# Mutations across a minibinder's interface with YunG

The binder covered a patch of YunG, a protein from Hyphomicrobiales, made up of one face of the target's N-terminal helix and a neighboring stretch from farther along the chain. The helix presented aromatic, aliphatic and threonine side chains, with charged residues nearby. The binder was a 67-residue miniprotein that met this surface with its first and second helices.

Target sequence: MTFEDEMRVLTCLTEAWSAESSSQWSPHNPAAGQCGVTAALVQDRFGGRILKTRIGSSFHYYNEIAGRRIDFTESQFDEPPDPEDRPALRDEAAADGTPAQFAALTARFDAAWRRRKQGSS

Starting binder sequence: MTREEAKARLRQIFNQMGQFAEFIEGLLLAALDMDGDERRKTVDYLMLVVGQFKRRFARDILEVMSQ

Backbone model:
Amino acid sequence: MTFEDEMRVLTCLTEAWSAESSSQWSPHNPAAGQCGVTAALVQDRFGGRILKTRIGSSFHYYNEIAGRRIDFTESQFDEPPDPEDRPALRDEAAADGTPAQFAALTARFDAAWRRRKQGSS
Amino acid sequence: MTREEAKARLRQIFNQMGQFAEFIEGLLLAALDMDGDERRKTVDYLMLVVGQFKRRFARDILEVMSQ
């Protein structure tokens, strides 16, 4: 993933996150509660691995692309969690949300991605 | 990390900051053509993107300087 892709991905994700992709979504914290479906979508589109770190009794999911850790949903936290970089499977990360939440995020992301790709021609 | 590696990494980070500034400027200029409600929503989420990249750049710089 190039730096140009990283900027476009975060911008498209921030537009795509909604109450349809997470019950914790708000205008003030749009990334909240959707780290798993976001990590799975990012892996599907850009490759790499999904990593995880423990937060209390659950996990926070994020990406590794070309050997570099990228956490697109870290904005949901006041303090970023300590990254343990434990490997996670795609299906584990996707199952942190629902199929309907993943489908909603995917559709909105792809639409935003197409718009920005056209606008940068 | 060697001194030369640190210099190269700092140059890369600052090049990325410049690239990000151009990216956001372009999106904000495009937002000026939107109606008031759409413009407000667009600017709001762009400022969240700015905040996350500010933290990312600061983290990258501190990582280089903490050797």

All structures and outcomes here came from computational prediction, and none was measured in an assay. Each variant was made from the best design so far, called the reference, and compared with it. Target residues are marked as such, and all others belong to the binder.

## Position 52 and the target's D71 loop

For predicted binding to the target, Q52R was very harmful. In the starting design, Q52 on helix 2 hydrogen-bonded to the backbone of target D71 and rested against target E74. Arginine made the same contacts, so they did not explain the loss. Its positive charge formed no salt bridge with target E74, despite their proximity. The starting design remained the reference.

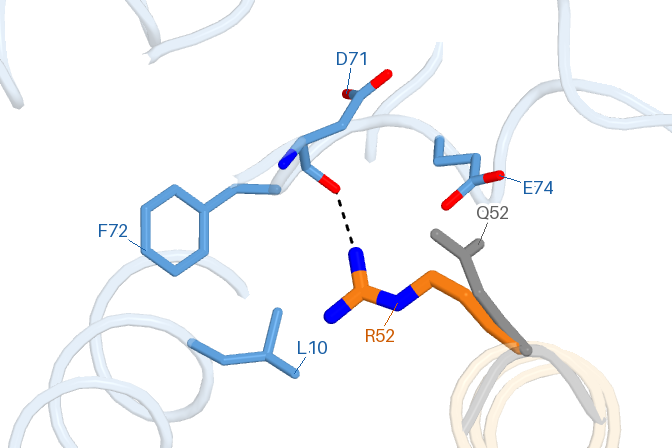
Q52R near target L10, D71, F72 and E74, with the old binder laid onto the new pose, the old side chain in gray, the new one in orange and target residues in blue. Only one of the repeated predictions is pictured each time, with dashes for its possible hydrogen bonds; some don't hold up in repeat predictions, and the text doesn't count them.

## Along the target's N-terminal helix

F23Y was assessed next, and the binder was predicted to outperform the reference. F23 on helix 1 had lain against target M7 and T11. Tyrosine kept the methionine contact, reached target R8 and hydrogen-bonded to target T11, while Q52 picked up a contact with target F72. The added hydroxyl probably suited a spot where a ring could cover nonpolar surface and meet a polar partner at its tip. F23Y was carried forward.

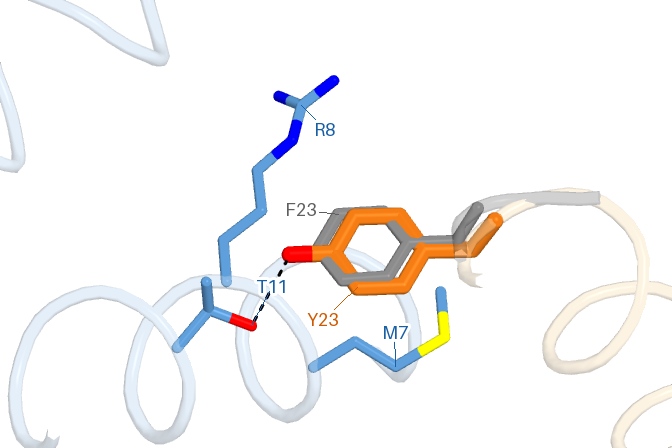
F23Y with target M7, R8 and T11.

The F57E variant was classified as strongly affinity-reducing in the prediction. F57 on helix 2 had packed against target F3, whereas glutamate found no lasting partner. Elsewhere, Y45 left target P30 and hydrogen-bonded to target E15 and R116, Q52 lost target F72, and F53 lost target E6. The new polar contacts apparently could not make up for replacing an aromatic partner of target F3 with a charge. F57 was kept.

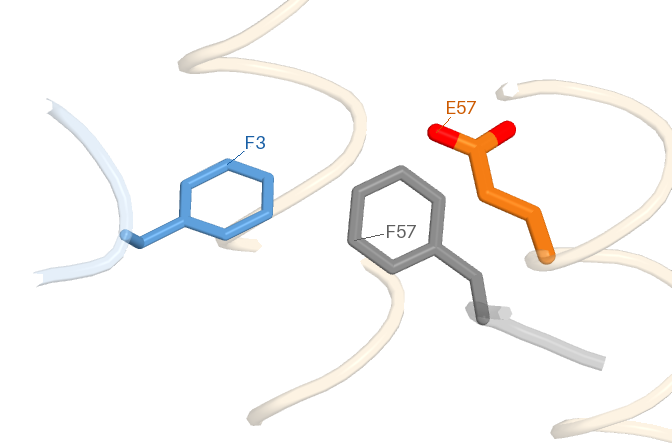
F57E beside target F3.

Carrying V49W, the modelled complex appeared far less stable than the reference. V49 on helix 2 had touched target L10, and tryptophan spread across target M7, L10 and T11. R55 gained a contact with target P80, but Y23 lost target R8, both Y45 and L48 lost target P30, and R59 came near the like charge of target R69. The bulky ring probably displaced its neighbors, gaining local contact at the expense of the overall fit. Valine stayed.

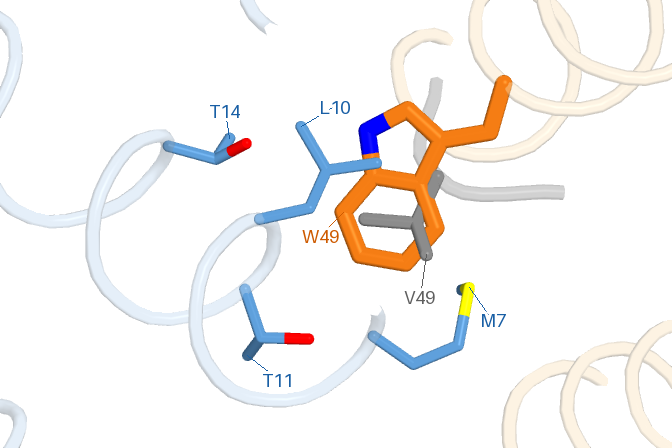
V49W with target M7, L10, T11 and T14.

## Helix 1 beside target F3

With Q16I, the binder was severely impaired in predicted binding relative to the reference. Q16 had rested against target F3. The isoleucine variant could not be placed reliably on the target, so its contacts could not be read. A hydrophobic residue might seem a natural neighbor for phenylalanine, but isoleucine also removed a polar amide and added a branch next to the backbone, either of which may have mattered. The mutation was dropped.

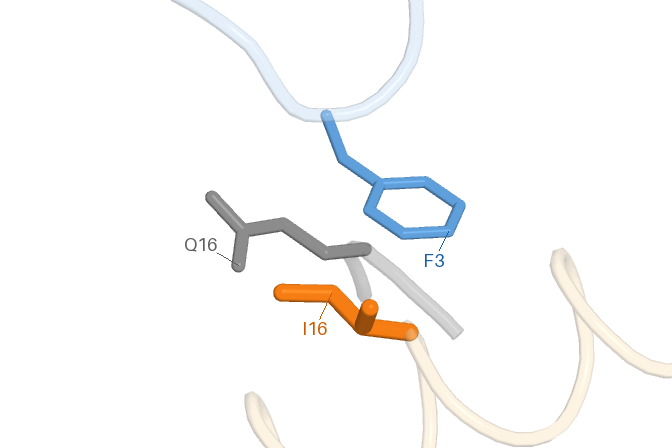
Q16I beside target F3.

The effect of Q16W on computed binding, judged against the reference, was a large reduction. Again, no dependable bound arrangement emerged to compare with glutamine's contact on target F3. Since an aliphatic and an aromatic replacement had both fared poorly, position 16 seemed to prefer a polar, flexible side chain, although the structures could not confirm why. Q16 was retained.

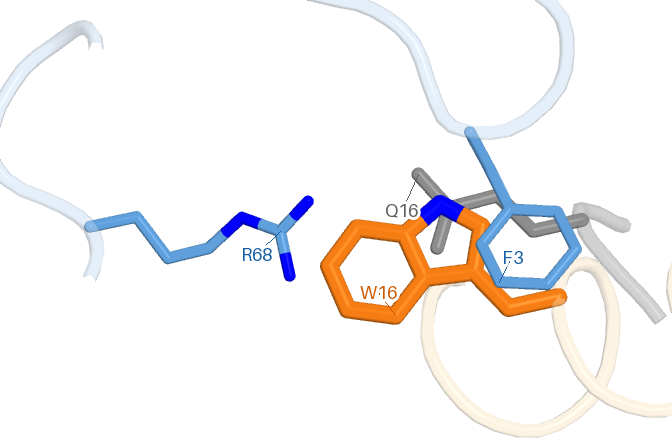
Q16W with target F3 and R68.

## Helix 2 and the target's glutamates

R59K was harmful to predicted binding. R59 had formed a salt bridge with target E74, whereas lysine lost that pairing and lay near the positive charge of target R69. Arginine's longer reach and broad guanidinium group probably allowed a geometry that lysine could not reproduce, even with the same charge. The reference kept R59.

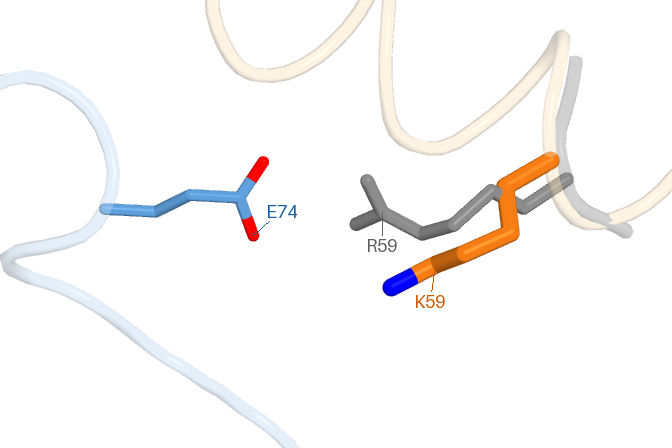
R59K beside target E74.

When F53Y was assessed, the binder performed like the reference in the prediction. F53 had sat among target F3, E6, M7 and L10. Tyrosine held on to target F3 and M7 and hydrogen-bonded to target E6, but no longer touched target L10. Farther away, K41 met target P27 and H28, and D44 hydrogen-bonded to that histidine. Meanwhile Y23 lost target R8, L48 lost target P30 and V49 lost target L10. The gains and losses seemed to cancel, and F53 was kept.

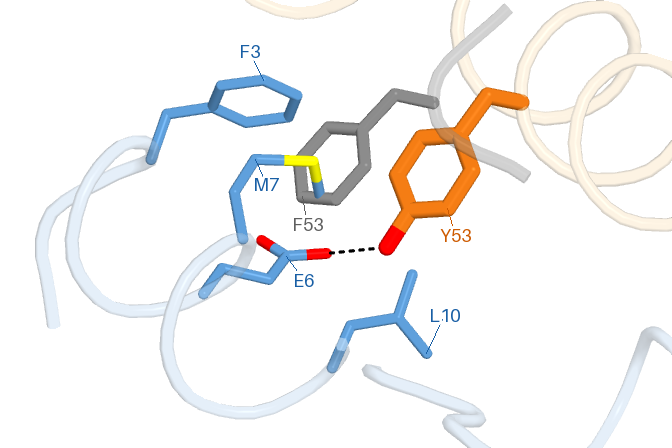
F53Y among target F3, E6, M7 and L10.

The Y45R variant fell in the predicted affinity-enhancing class. Y45 had leaned on target T14 and P30. Arginine kept the threonine contact and exchanged the proline for target E15. A long, positively charged side chain plausibly suited this end of the patch, lying along the threonine while approaching an acidic residue. No salt bridge was seen, however, so the electrostatic benefit remained an inference. Y45R joined F23Y in the reference.

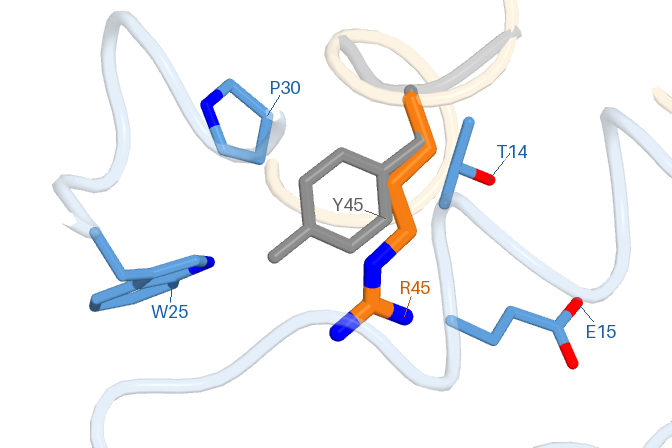
Y45R with target T14, E15, W25 and P30.

## Around target F3 and L10

With Q16E, the predicted complex appeared about as stable as the reference. Glutamate lay against target F3 as glutamine had. The two residues are close in length and shape and both have polar tips, so the result fitted the idea that these features mattered more here than charge did. With no clear gain, the mutation was not carried forward.

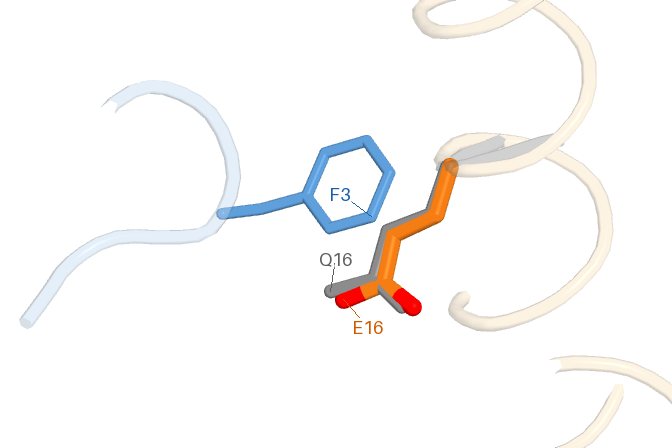
Q16E beside target F3.

Carrying V49T, the binder was impaired in modelled binding relative to the reference. Threonine still touched target L10, so no lost partner accounted for the result. It has nearly the shape of valine, with a hydroxyl in place of a methyl group. That hydroxyl probably gave up water to sit beside a leucine that could offer no hydrogen bond in return. V49 was retained.

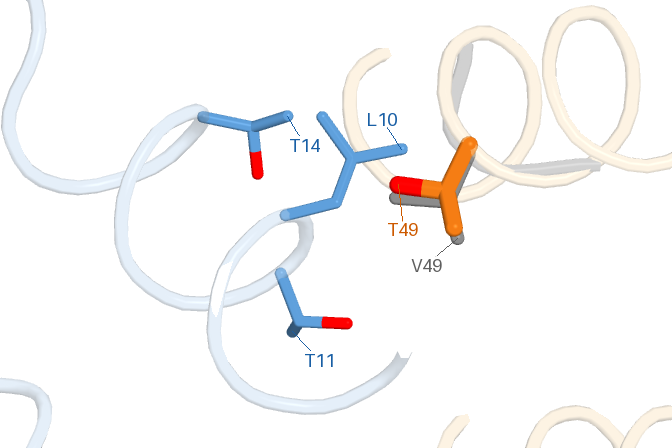
V49T with target L10, T11 and T14.

Judged against the reference, the predicted effect of F57D was a steep reduction in binding. The ring that had packed against target F3 was gone, and the variant's position on the target was too uncertain to assign new contacts. Together with F57E, this suggested that an acidic group was a poor substitute for the ring, though neither variant separated the cost of adding charge from that of losing packing. The reference was unchanged.

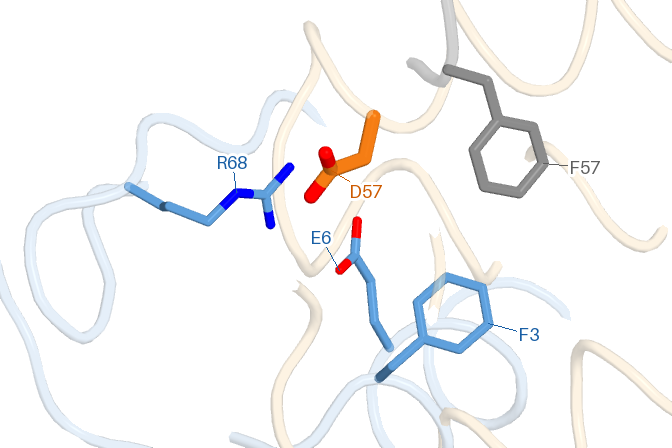
F57D with target F3, E6 and R68, the variant laid onto the earlier design's pose.

## The rim near target P80

For computed binding to the target, R55H was inconsequential. R55 on helix 2 had only grazed target E74 and P80, and histidine just brushed target E74. Such a peripheral side chain probably contributed little in either form, unlike R59, which held a salt bridge to the same glutamate. R55 stayed in place.

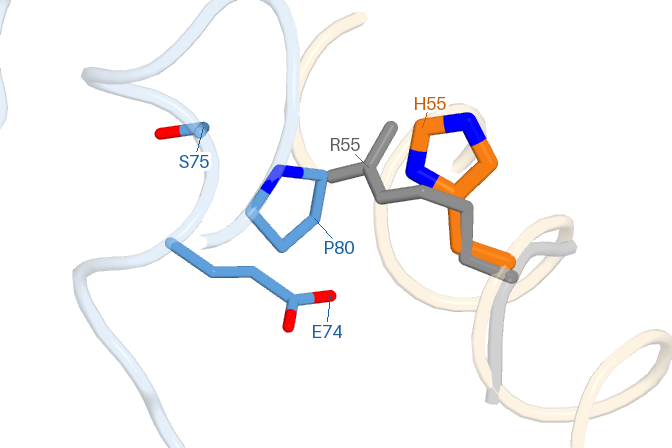
R55H with target E74, S75 and P80.

## The helical face from target F3 to E15

On assessment of Y23Q, the binder was predicted to underperform the reference. Glutamine kept the contact with target M7 but lost both the packing against target R8 and the hydrogen bond to target T11. Polarity alone was apparently insufficient. Tyrosine's advantage over both phenylalanine and glutamine probably came from a rigid ring that packed well and held its hydroxyl within reach of the threonine. Y23 was kept.

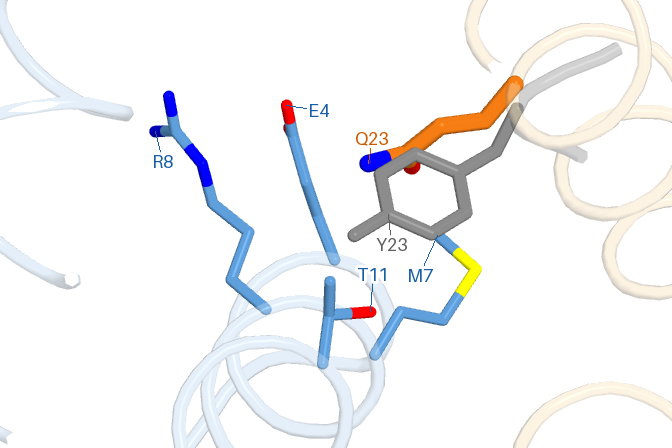
Y23Q with target E4, M7, R8 and T11.

The prediction classed F20M as affinity-reducing. F20 on helix 1 had lain against target F3 and M7, and methionine touched the same residues, so the list of partners did not explain the difference. A broad, rigid ring may have covered them more fully than a thin, flexible chain, with less freedom to lose on binding. The reference retained F20.

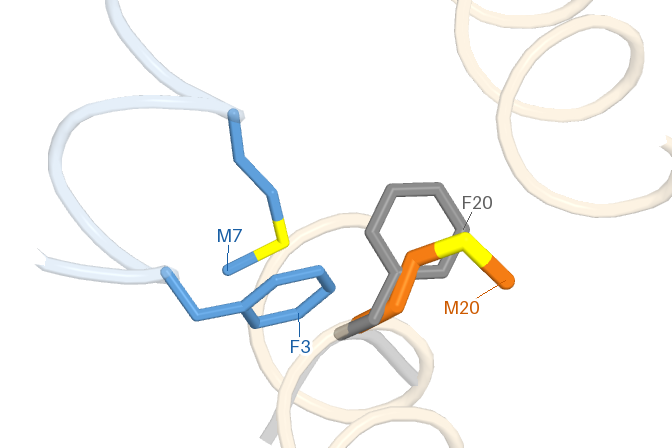
F20M with target F3 and M7.

Carrying R45F, the computed complex appeared much less stable than the reference. Arginine had contacted target T14 and E15, whereas phenylalanine lay on target T11 and T14. V49 gained target T14, and Q52 and R55 hydrogen-bonded to the backbones of target F72 and F77, respectively, while L48 lost target S75. Despite the added contacts, phenylalanine ranked below arginine, as tyrosine had. This supported a preference for a flexible, positive side chain near target E15, and R45 stayed.

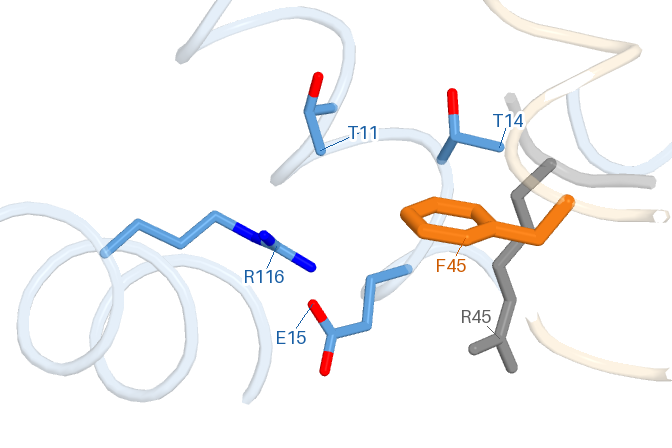
R45F with target T11, T14, E15 and R116.

With Q19I, the binder was essentially unchanged in predicted binding. Both glutamine and isoleucine at this helix 1 position touched target F3. The same substitution had been very costly at position 16, so sharing a target partner did not imply sharing a tolerance for mutation. Q19I was not adopted.

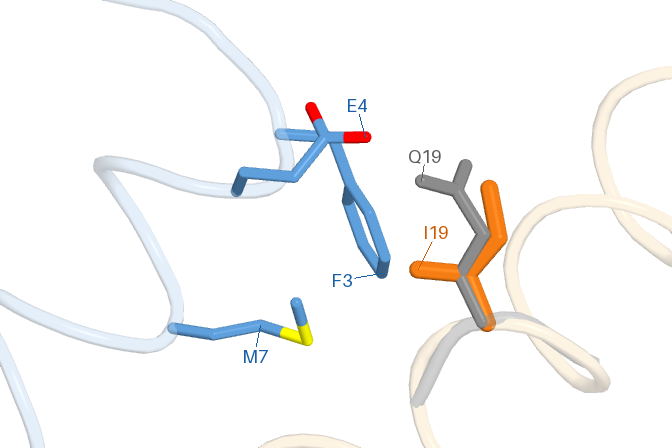
Q19I with target F3, E4 and M7.

## Helix 2 over target L10

The effect of V49S on modelled binding was a reduction from the reference. Serine remained in contact with target L10 but offered a smaller, more polar surface than valine. With threonine also worse and tryptophan far worse, the site appeared to call for a side chain that was both compact and nonpolar. Valine was kept.

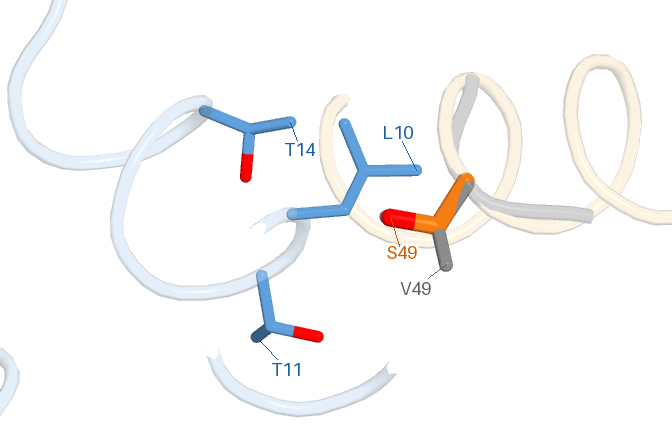
V49S with target L10, T11 and T14.

Q52H was of little consequence for predicted binding. In the reference, Q52 touched target L10, F72 and E74 and hydrogen-bonded to the backbone of target D71. Histidine kept the leucine contact and bonded instead to target E6 and E74. R55 settled against target E74 and R56 against target E6, while L48 lost target S75 and F53 lost target L10. One polar network seemed to substitute for another, in a space that may have been less suited to the longer arginine. Q52 was retained.

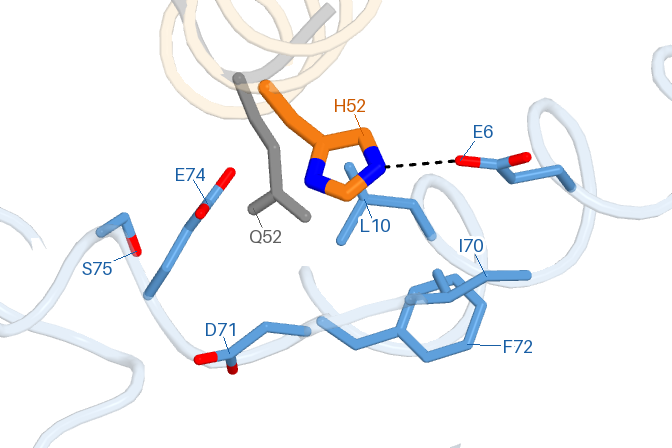
Q52H with target E6, L10, I70, D71, F72, E74 and S75.

## The interface as a whole

The best design carried F23Y+Y45R. Its predicted binding was far better than that of the starting design, and its interface was modelled with confidence.

Final binder sequence: MTREEAKARLRQIFNQMGQFAEYIEGLLLAALDMDGDERRKTVDRLMLVVGQFKRRFARDILEVMSQ

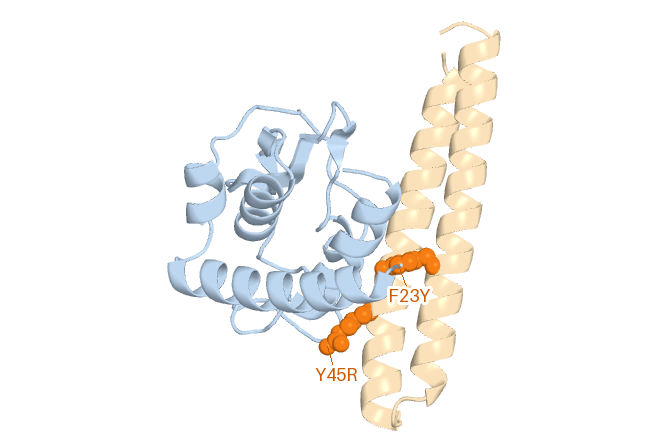
The whole final complex, with the target in pale blue, the binder in pale orange and the side chains changed by F23Y+Y45R as orange spheres.

The predictions favored a nonpolar center over target F3, M7 and L10, supplied by aromatic rings at binder positions 20, 53 and 57 and a compact valine at 49. Position 53 accepted either phenylalanine or tyrosine. Farther along the target helix, they favored side chains that combined packing with polarity: tyrosine at 23, hydrogen-bonded to target T11, and arginine at 45, against target T14 and E15.

Around that center, the predictions favored glutamine or glutamate at 16, glutamine or histidine at 52, and arginine at 59 for its salt bridge to target E74. The final model also paired R56 with target E6 and D60 with target R68, and placed L48 against target P30 and S75, although no variant tested those positions. Positions 19 and 55 each tolerated the replacement tried.

The changes most strongly disfavored in the predictions were acidic residues at 57, isoleucine or tryptophan at 16, tryptophan at 49, arginine at 52 and phenylalanine at 45. Small polar residues at 49, methionine at 20, glutamine at 23 and lysine at 59 carried smaller but clear costs. Across this surface, predicted binding favored side chains matched to each site in shape and polarity over those that simply added contacts.